# Side-chain swaps in a minibinder against a Sphingomonas thioredoxin family protein

The target is a thioredoxin family protein from Sphingomonas.

Target sequence: MRVTNIILAVLAMTASADVQANGFRSFEPSTFATIQQHQSPAIVFVHATWCPICKSQEATIKKLLATPRFKNVSVLTIDFDSQKQLWQKFGATAQSTIIGFHGRRETSRLAYETDPAKIEAVLASTLR

Starting binder sequence: QMKTYELKLKPINKKIGLMAVFVDGEELQFQIDKDGKIYGGGKSKLYKKIAKQLKKNRKKILKLFKKSLELNKTLPFEIEVEE

The two are predicted to dock like this:
Amino acid sequence: MRVTNIILAVLAMTASADVQANGFRSFEPSTFATIQQHQSPAIVFVHATWCPICKSQEATIKKLLATPRFKNVSVLTIDFDSQKQLWQKFGATAQSTIIGFHGRRETSRLAYETDPAKIEAVLASTLR
Amino acid sequence: QMKTYELKLKPINKKIGLMAVFVDGEELQFQIDKDGKIYGGGKSKLYKKIAKQLKKNRKKILKLFKKSLELNKTLPFEIEVEE
């Protein structure tokens, strides 16, 4: 319960939570709707925990998010194995799919790609 | 009974190959790393049987992955699965 963790879990005494280990949040319709309403930059990331391609993409995205240019890009994850109807609504067909949005507008997408420059281009597309 | 499945192996980068097969209009996907480890998360009985056969053949598939990298081409291969 987050209530029992009012102050203490955040005290960084919890080793696994001592760092913001991921800048990624699970896709929630309400979160995405807020992003769309505010014209904010976002990535929808269709991934699977077993997926080496996804891990390579994740590492690149996290590195980019740590830079000032991309620090405000939201990354919303969809699980390929358990959320098929959801990623189908985005027109994805595979794990390793990265879809860029500026608010309501899809700006770019790629699948199966691990080239950091190509991944950066998708994040850059969300900024406008 | 033994059934033959044709998969296609695509080199994604020097470390990872993508393997896929279409069965009944659905694409079943697997990955192989540079050390020959096979990855996949599908839960169906057929998926797991295919995964098992891929793991049994990992040395041969790893050689195919290296060839696919060298040629920069998607290469087909077959496996047999007891059903």

All structures and effects on binding described here are computed predictions, not measurements.

## 1. Q31->E

Swapping Q31->E in binder strand 3 reduces predicted binding. Q31 lies against target W50, P52 and I53 and hydrogen-bonds to the I53 backbone. Glutamate keeps these contacts, reaches target C51 and hydrogen-bonds to target Q95, but placing a charge in this largely nonpolar patch probably outweighs the additions. The starting design remains the template, the best design so far.

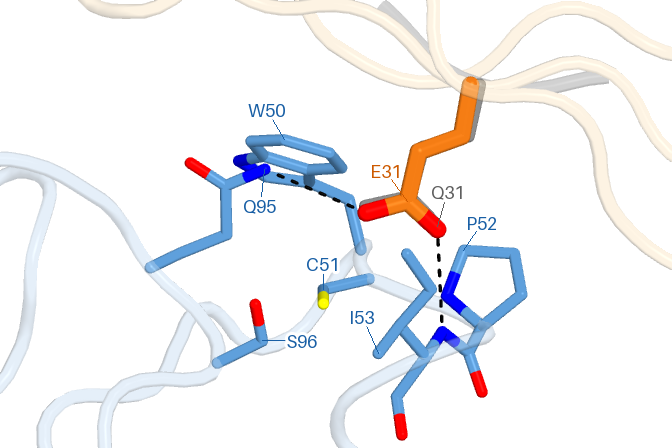
Q31->E, with the old side chain in gray, the new one in orange, and target W50, C51, P52, I53, Q95 and S96 in blue. Each close-up shows one of several predicted models, with close polar atoms joined by dashes; some don't hold up in repeat predictions, and the text doesn't count them.

## 2. E27->Q

With E27->Q in strand 3, predicted binding is reduced. E27 only grazes target Y112, and glutamine makes no lasting target contact. So small a difference does not readily explain the result.

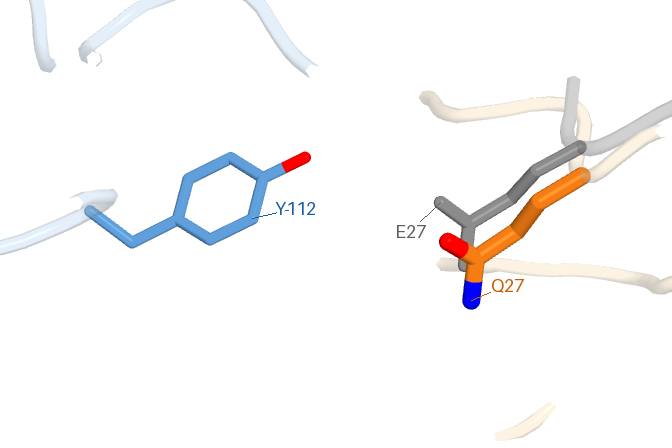
E27->Q beside target Y112.

## 3. Y39->F/G41->I

The pair Y39->F/G41->I greatly reduces predicted binding. In the template, Y39 on strand 4 rests against target W50 and P52, while loop residue G41 brushes target W50 and D81. The variant cannot be placed reliably on the target. Isoleucine may crowd the site or strain the loop, but this trial does not separate the swaps.

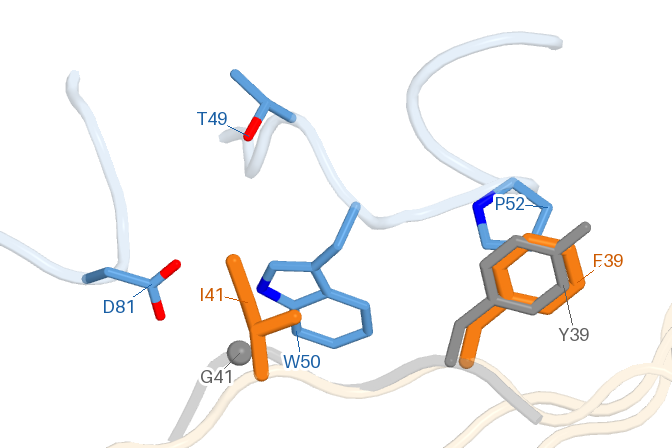
Y39->F/G41->I with target T49, W50, P52 and D81.

## 4. I16->V/Q29->L

For I16->V/Q29->L, predicted binding is sharply reduced. Valine on strand 2 still meets target P52 and I53. On strand 3, leucine trades the hydrogen bonds of Q29 to target Q95 and Y112 for nonpolar contact with target A94 and Y112. Binder I12 also loses target Y112, and binder Q31 loses target W50, suggesting a wider disturbance that either swap could cause.

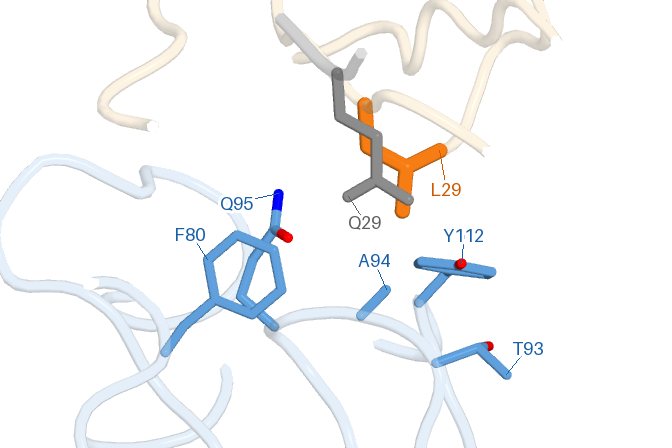
Q29->L among target F80, T93, A94, Q95 and Y112.

## 5. I12->H/Q31->M

Introducing I12->H/Q31->M reduces predicted binding. I12 on strand 1 touches target I53 and Y112; histidine gives up I53 and adds a hydrogen bond to the Y112 backbone. Binder M31 extends to target C51, Q95 and Y112 but drops the bond to the I53 backbone. The hydrogen bond from binder N13 to target T114 also disappears, so disruption of strand 1 may contribute.

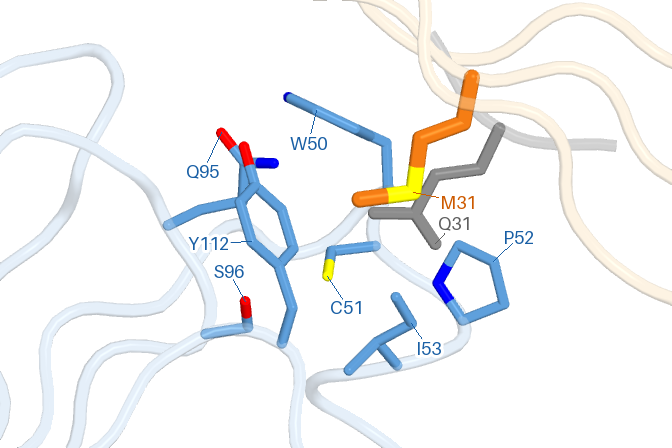
Q31->M with target W50, C51, P52, I53, Q95 and Y112.

## 6. Q29->M/Y39->T

Together, Q29->M/Y39->T leave predicted binding greatly reduced, and no dependable binding pose emerges. The swaps remove both the amide that bonds to target Q95 and Y112 and the ring that covers target W50 and P52. Either loss could matter.

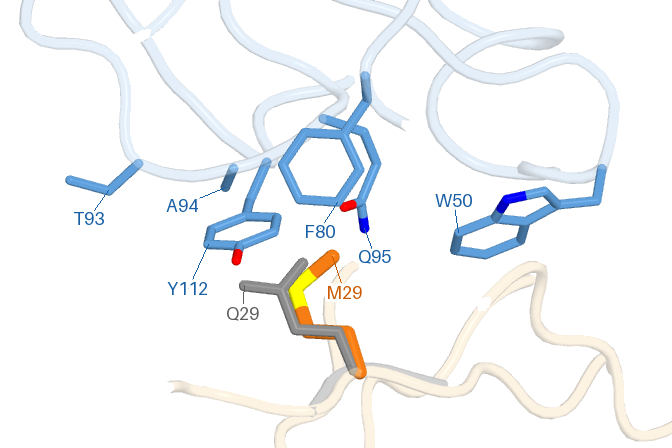
Q29->M, with the variant laid onto the template's pose, near target W50, A94, Q95 and Y112.

## 7. Q29->H

After Q29->H, predicted binding is essentially unchanged. Histidine preserves the hydrogen bonds to target Q95 and Y112, which probably lets it stand in for glutamine. Added contact with target A94 brings no evident gain, and the template keeps Q29.

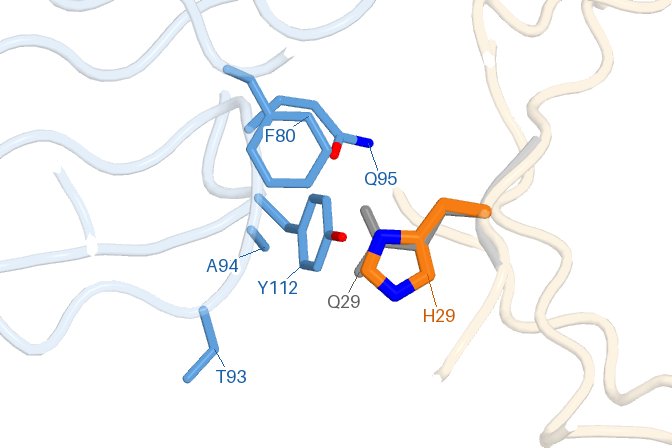
Q29->H among target F80, T93, A94, Q95 and Y112.

## 8. E27->W

The swap E27->W reduces predicted binding. Whereas glutamate skims target Y112, the large indole finds no stable target partner. Binder Q29 now leans on target Y112 but loses its bond to target Q95, and binder I12 and Q31 part from target Y112 and W50, respectively. The bulk appears to unsettle the interface indirectly.

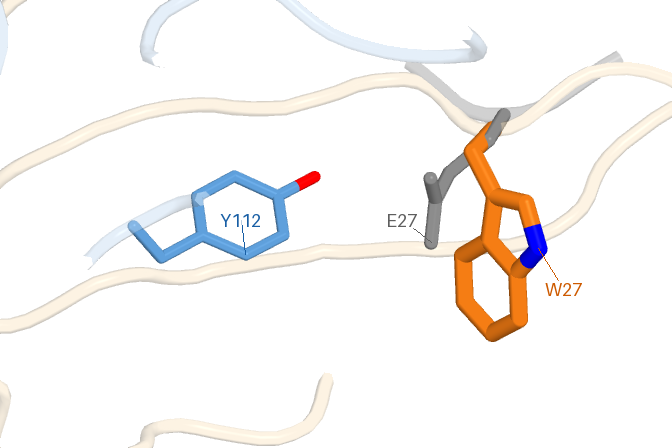
E27->W beside target Y112.

## 9. A20->K/I50->V

With A20->K/I50->V, predicted binding is improved. A20 on strand 2 has no persistent target contact, whereas lysine reaches target Y112, and its long, positively tipped chain is a plausible partner for an aromatic ring. Binder position 50, in helix 1, stays out of contact before and after. K20 is thus the likelier cause, though it is not tested alone. Both swaps enter the template.

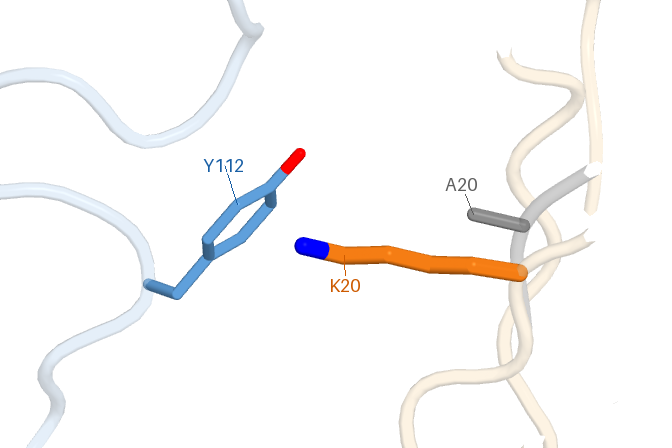
A20->K beside target Y112.

## 10. Y39->K

On the new template, Y39->K strongly reduces predicted binding. Lysine still touches target W50 and P52, but a flexible, charged chain probably matches their rings less well than tyrosine does. Elsewhere, binder K20 loses target Y112, while binder Q31 gains target C51.

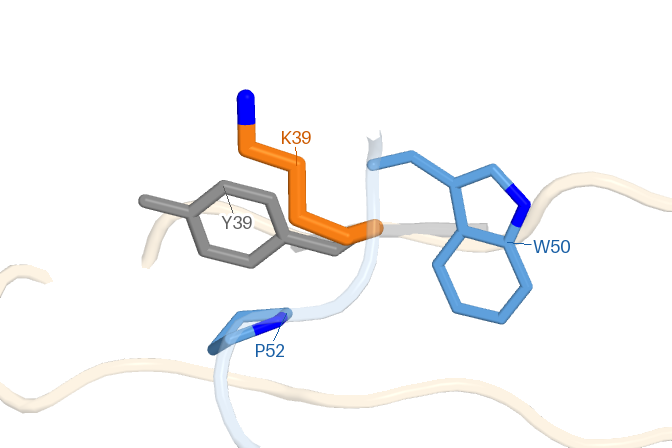
Y39->K with target W50 and P52.

## 11. Y39->F

Y39->F alone leaves predicted binding about the same. Phenylalanine retains contact with target W50 and P52, suggesting that the ring matters more than the hydroxyl. This points toward G41->I as the liability in trial 3, although the template has since changed. Y39 is retained.

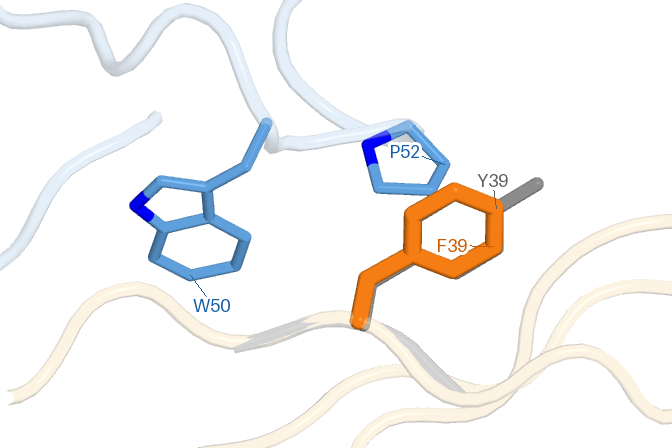
Y39->F with target W50 and P52.

## 12. Q31->F

For Q31->F, predicted binding is effectively unchanged. The ring keeps target W50, P52 and I53 and adds C51, Q95 and Y112, but cannot hydrogen-bond to the I53 backbone. Broader packing may offset the missing bond. The template keeps Q31.

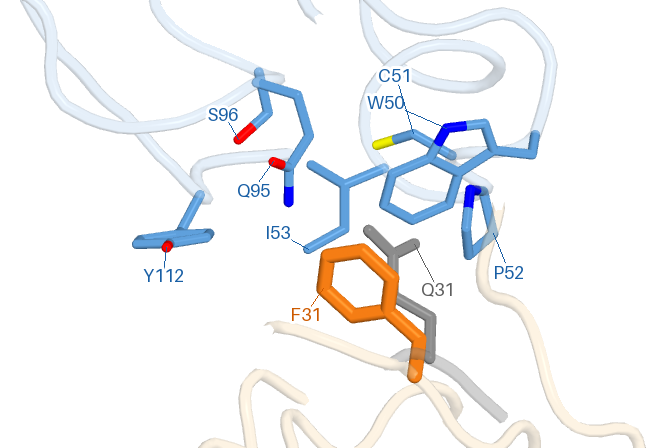
Q31->F among target W50, C51, P52, I53, Q95 and Y112.

## 13. I16->S

Swapping I16->S reduces predicted binding. Isoleucine spans target P52 and I53, whereas serine touches only P52. A small polar side chain probably leaves this hydrophobic surface poorly covered.

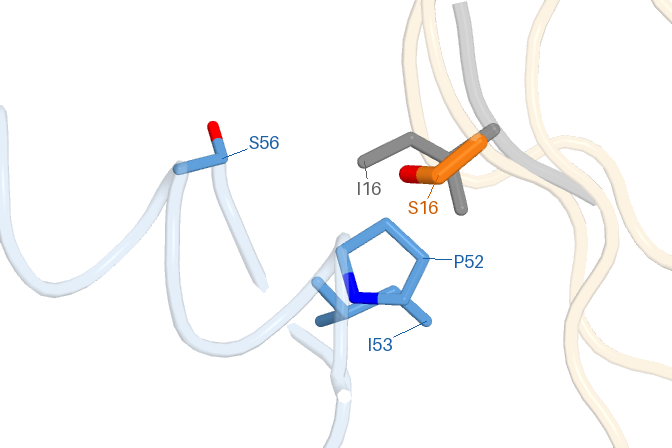
I16->S near target P52, I53 and S56.

## 14. Q29->T

With Q29->T, predicted binding is greatly improved. Threonine keeps the hydrogen bond to target Q95 and gives up the one to target Y112, so contacts alone do not explain the gain. Its short, beta-branched side chain suits a strand and may reach Q95 at less cost in flexibility. T29 joins the template.

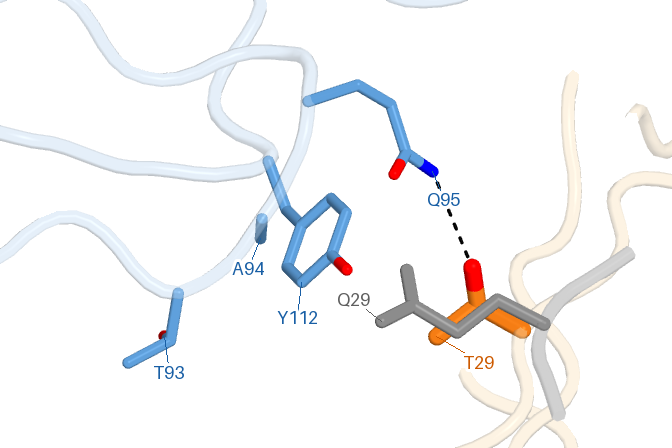
Q29->T with target T93, A94, Q95 and Y112.

## 15. L18->K/Y39->F

Combining L18->K/Y39->F greatly reduces predicted binding, and the variant has no trustworthy placement. In the template, L18 on strand 2 lies against target Y112, and Y39 against target W50 and P52. Because Y39->F is tolerated on the previous template, the charge replacing leucine is the stronger suspect, although a joint effect is possible.

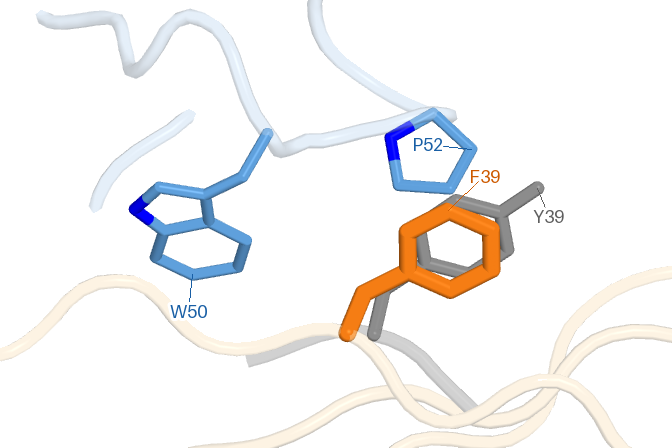
Y39->F next to target W50 and P52.

## 16. E26->K

The charge reversal E26->K in strand 3 leaves predicted binding practically unchanged. E26 forms a salt bridge with target K84 in the starting design but no longer holds any steady target contact in the template. Lysine makes none either, which probably explains the tolerance. The swap is not kept.

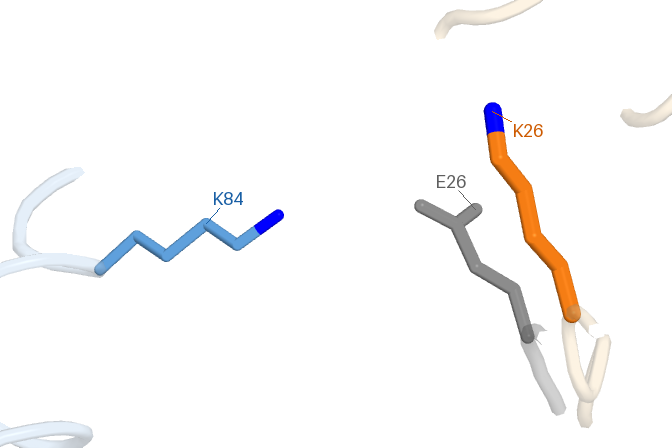
E26->K with target K84.

## 17. E27->K/Q31->M

After E27->K/Q31->M, predicted binding is sharply reduced. Binder position 27, previously out of contact, gains a hydrogen bond to the target T93 backbone, while M31 adds target C51 but loses the bond to the I53 backbone. Binder I12, T29 and Y39 lose their links to target T114, Q95 and W50, respectively. These scattered losses seem to outweigh the gains, but cannot be assigned to one swap.

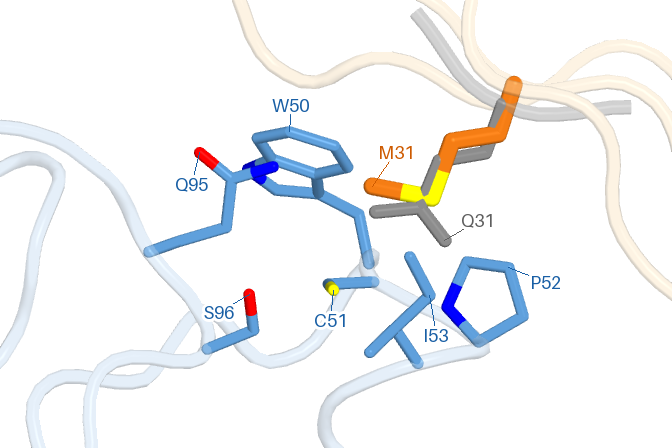
Q31->M among target W50, C51, P52, I53, Q95 and S96.

## 18. I12->V

The swap I12->V reduces predicted binding. Valine touches target I53 and T114, just as isoleucine does in the template. With the same partners, the cause is unclear, though the shorter side chain may fill the space less snugly.

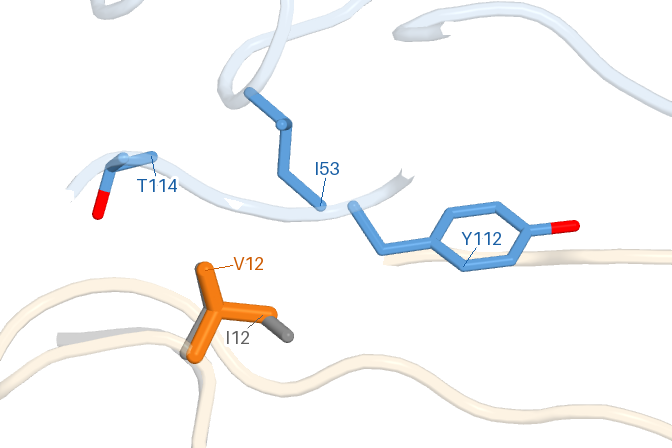
I12->V near target I53, Y112 and T114.

## Final design and what the target favors

The best design is the template from trial 14, carrying A20->K/Q29->T/I50->V. Its modelled interface is confident, and predicted binding is greatly improved over the start.

Final binder sequence: QMKTYELKLKPINKKIGLMKVFVDGEELTFQIDKDGKIYGGGKSKLYKKVAKQLKKNRKKILKLFKKSLELNKTLPFEIEVEE

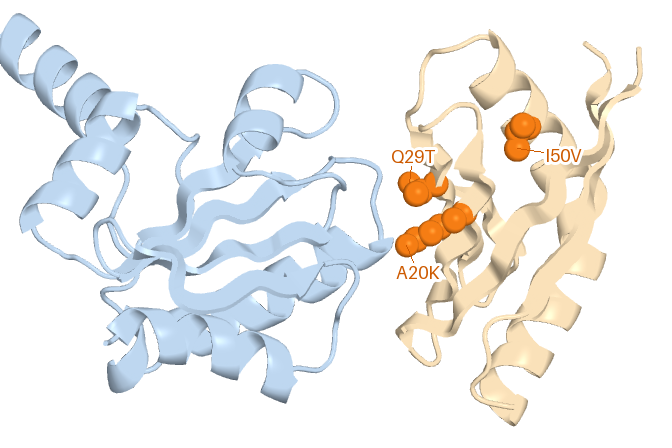
The final complex, with the target in pale blue, the binder in pale orange and side chains that differ from the start as orange spheres.

The predictions favor a binder whose strands cover target W50, P52 and I53 with mostly nonpolar side chains. That means isoleucine at binder positions 12 and 16 and an aromatic ring, tyrosine or phenylalanine, at 39. Position 31 accepts a neutral side chain that either bonds to the target backbone, like glutamine, or packs broadly, like phenylalanine.

Beside this patch, they favor threonine at binder position 29, hydrogen-bonded to target Q95. Binder L18 and K20 lie against target Y112, and binder N13 bonds to target T114, although no trial isolates their contributions.

The predictions disfavor glutamate at binder position 31, lysine at 39, valine at 12, serine at 16, and glutamine or tryptophan at 27. Paired swaps also cast doubt on charge at 18, nonpolar residues at 29 and bulk at 41. Extra contacts alone are a poor guide to predicted binding, especially when existing ones are lost elsewhere.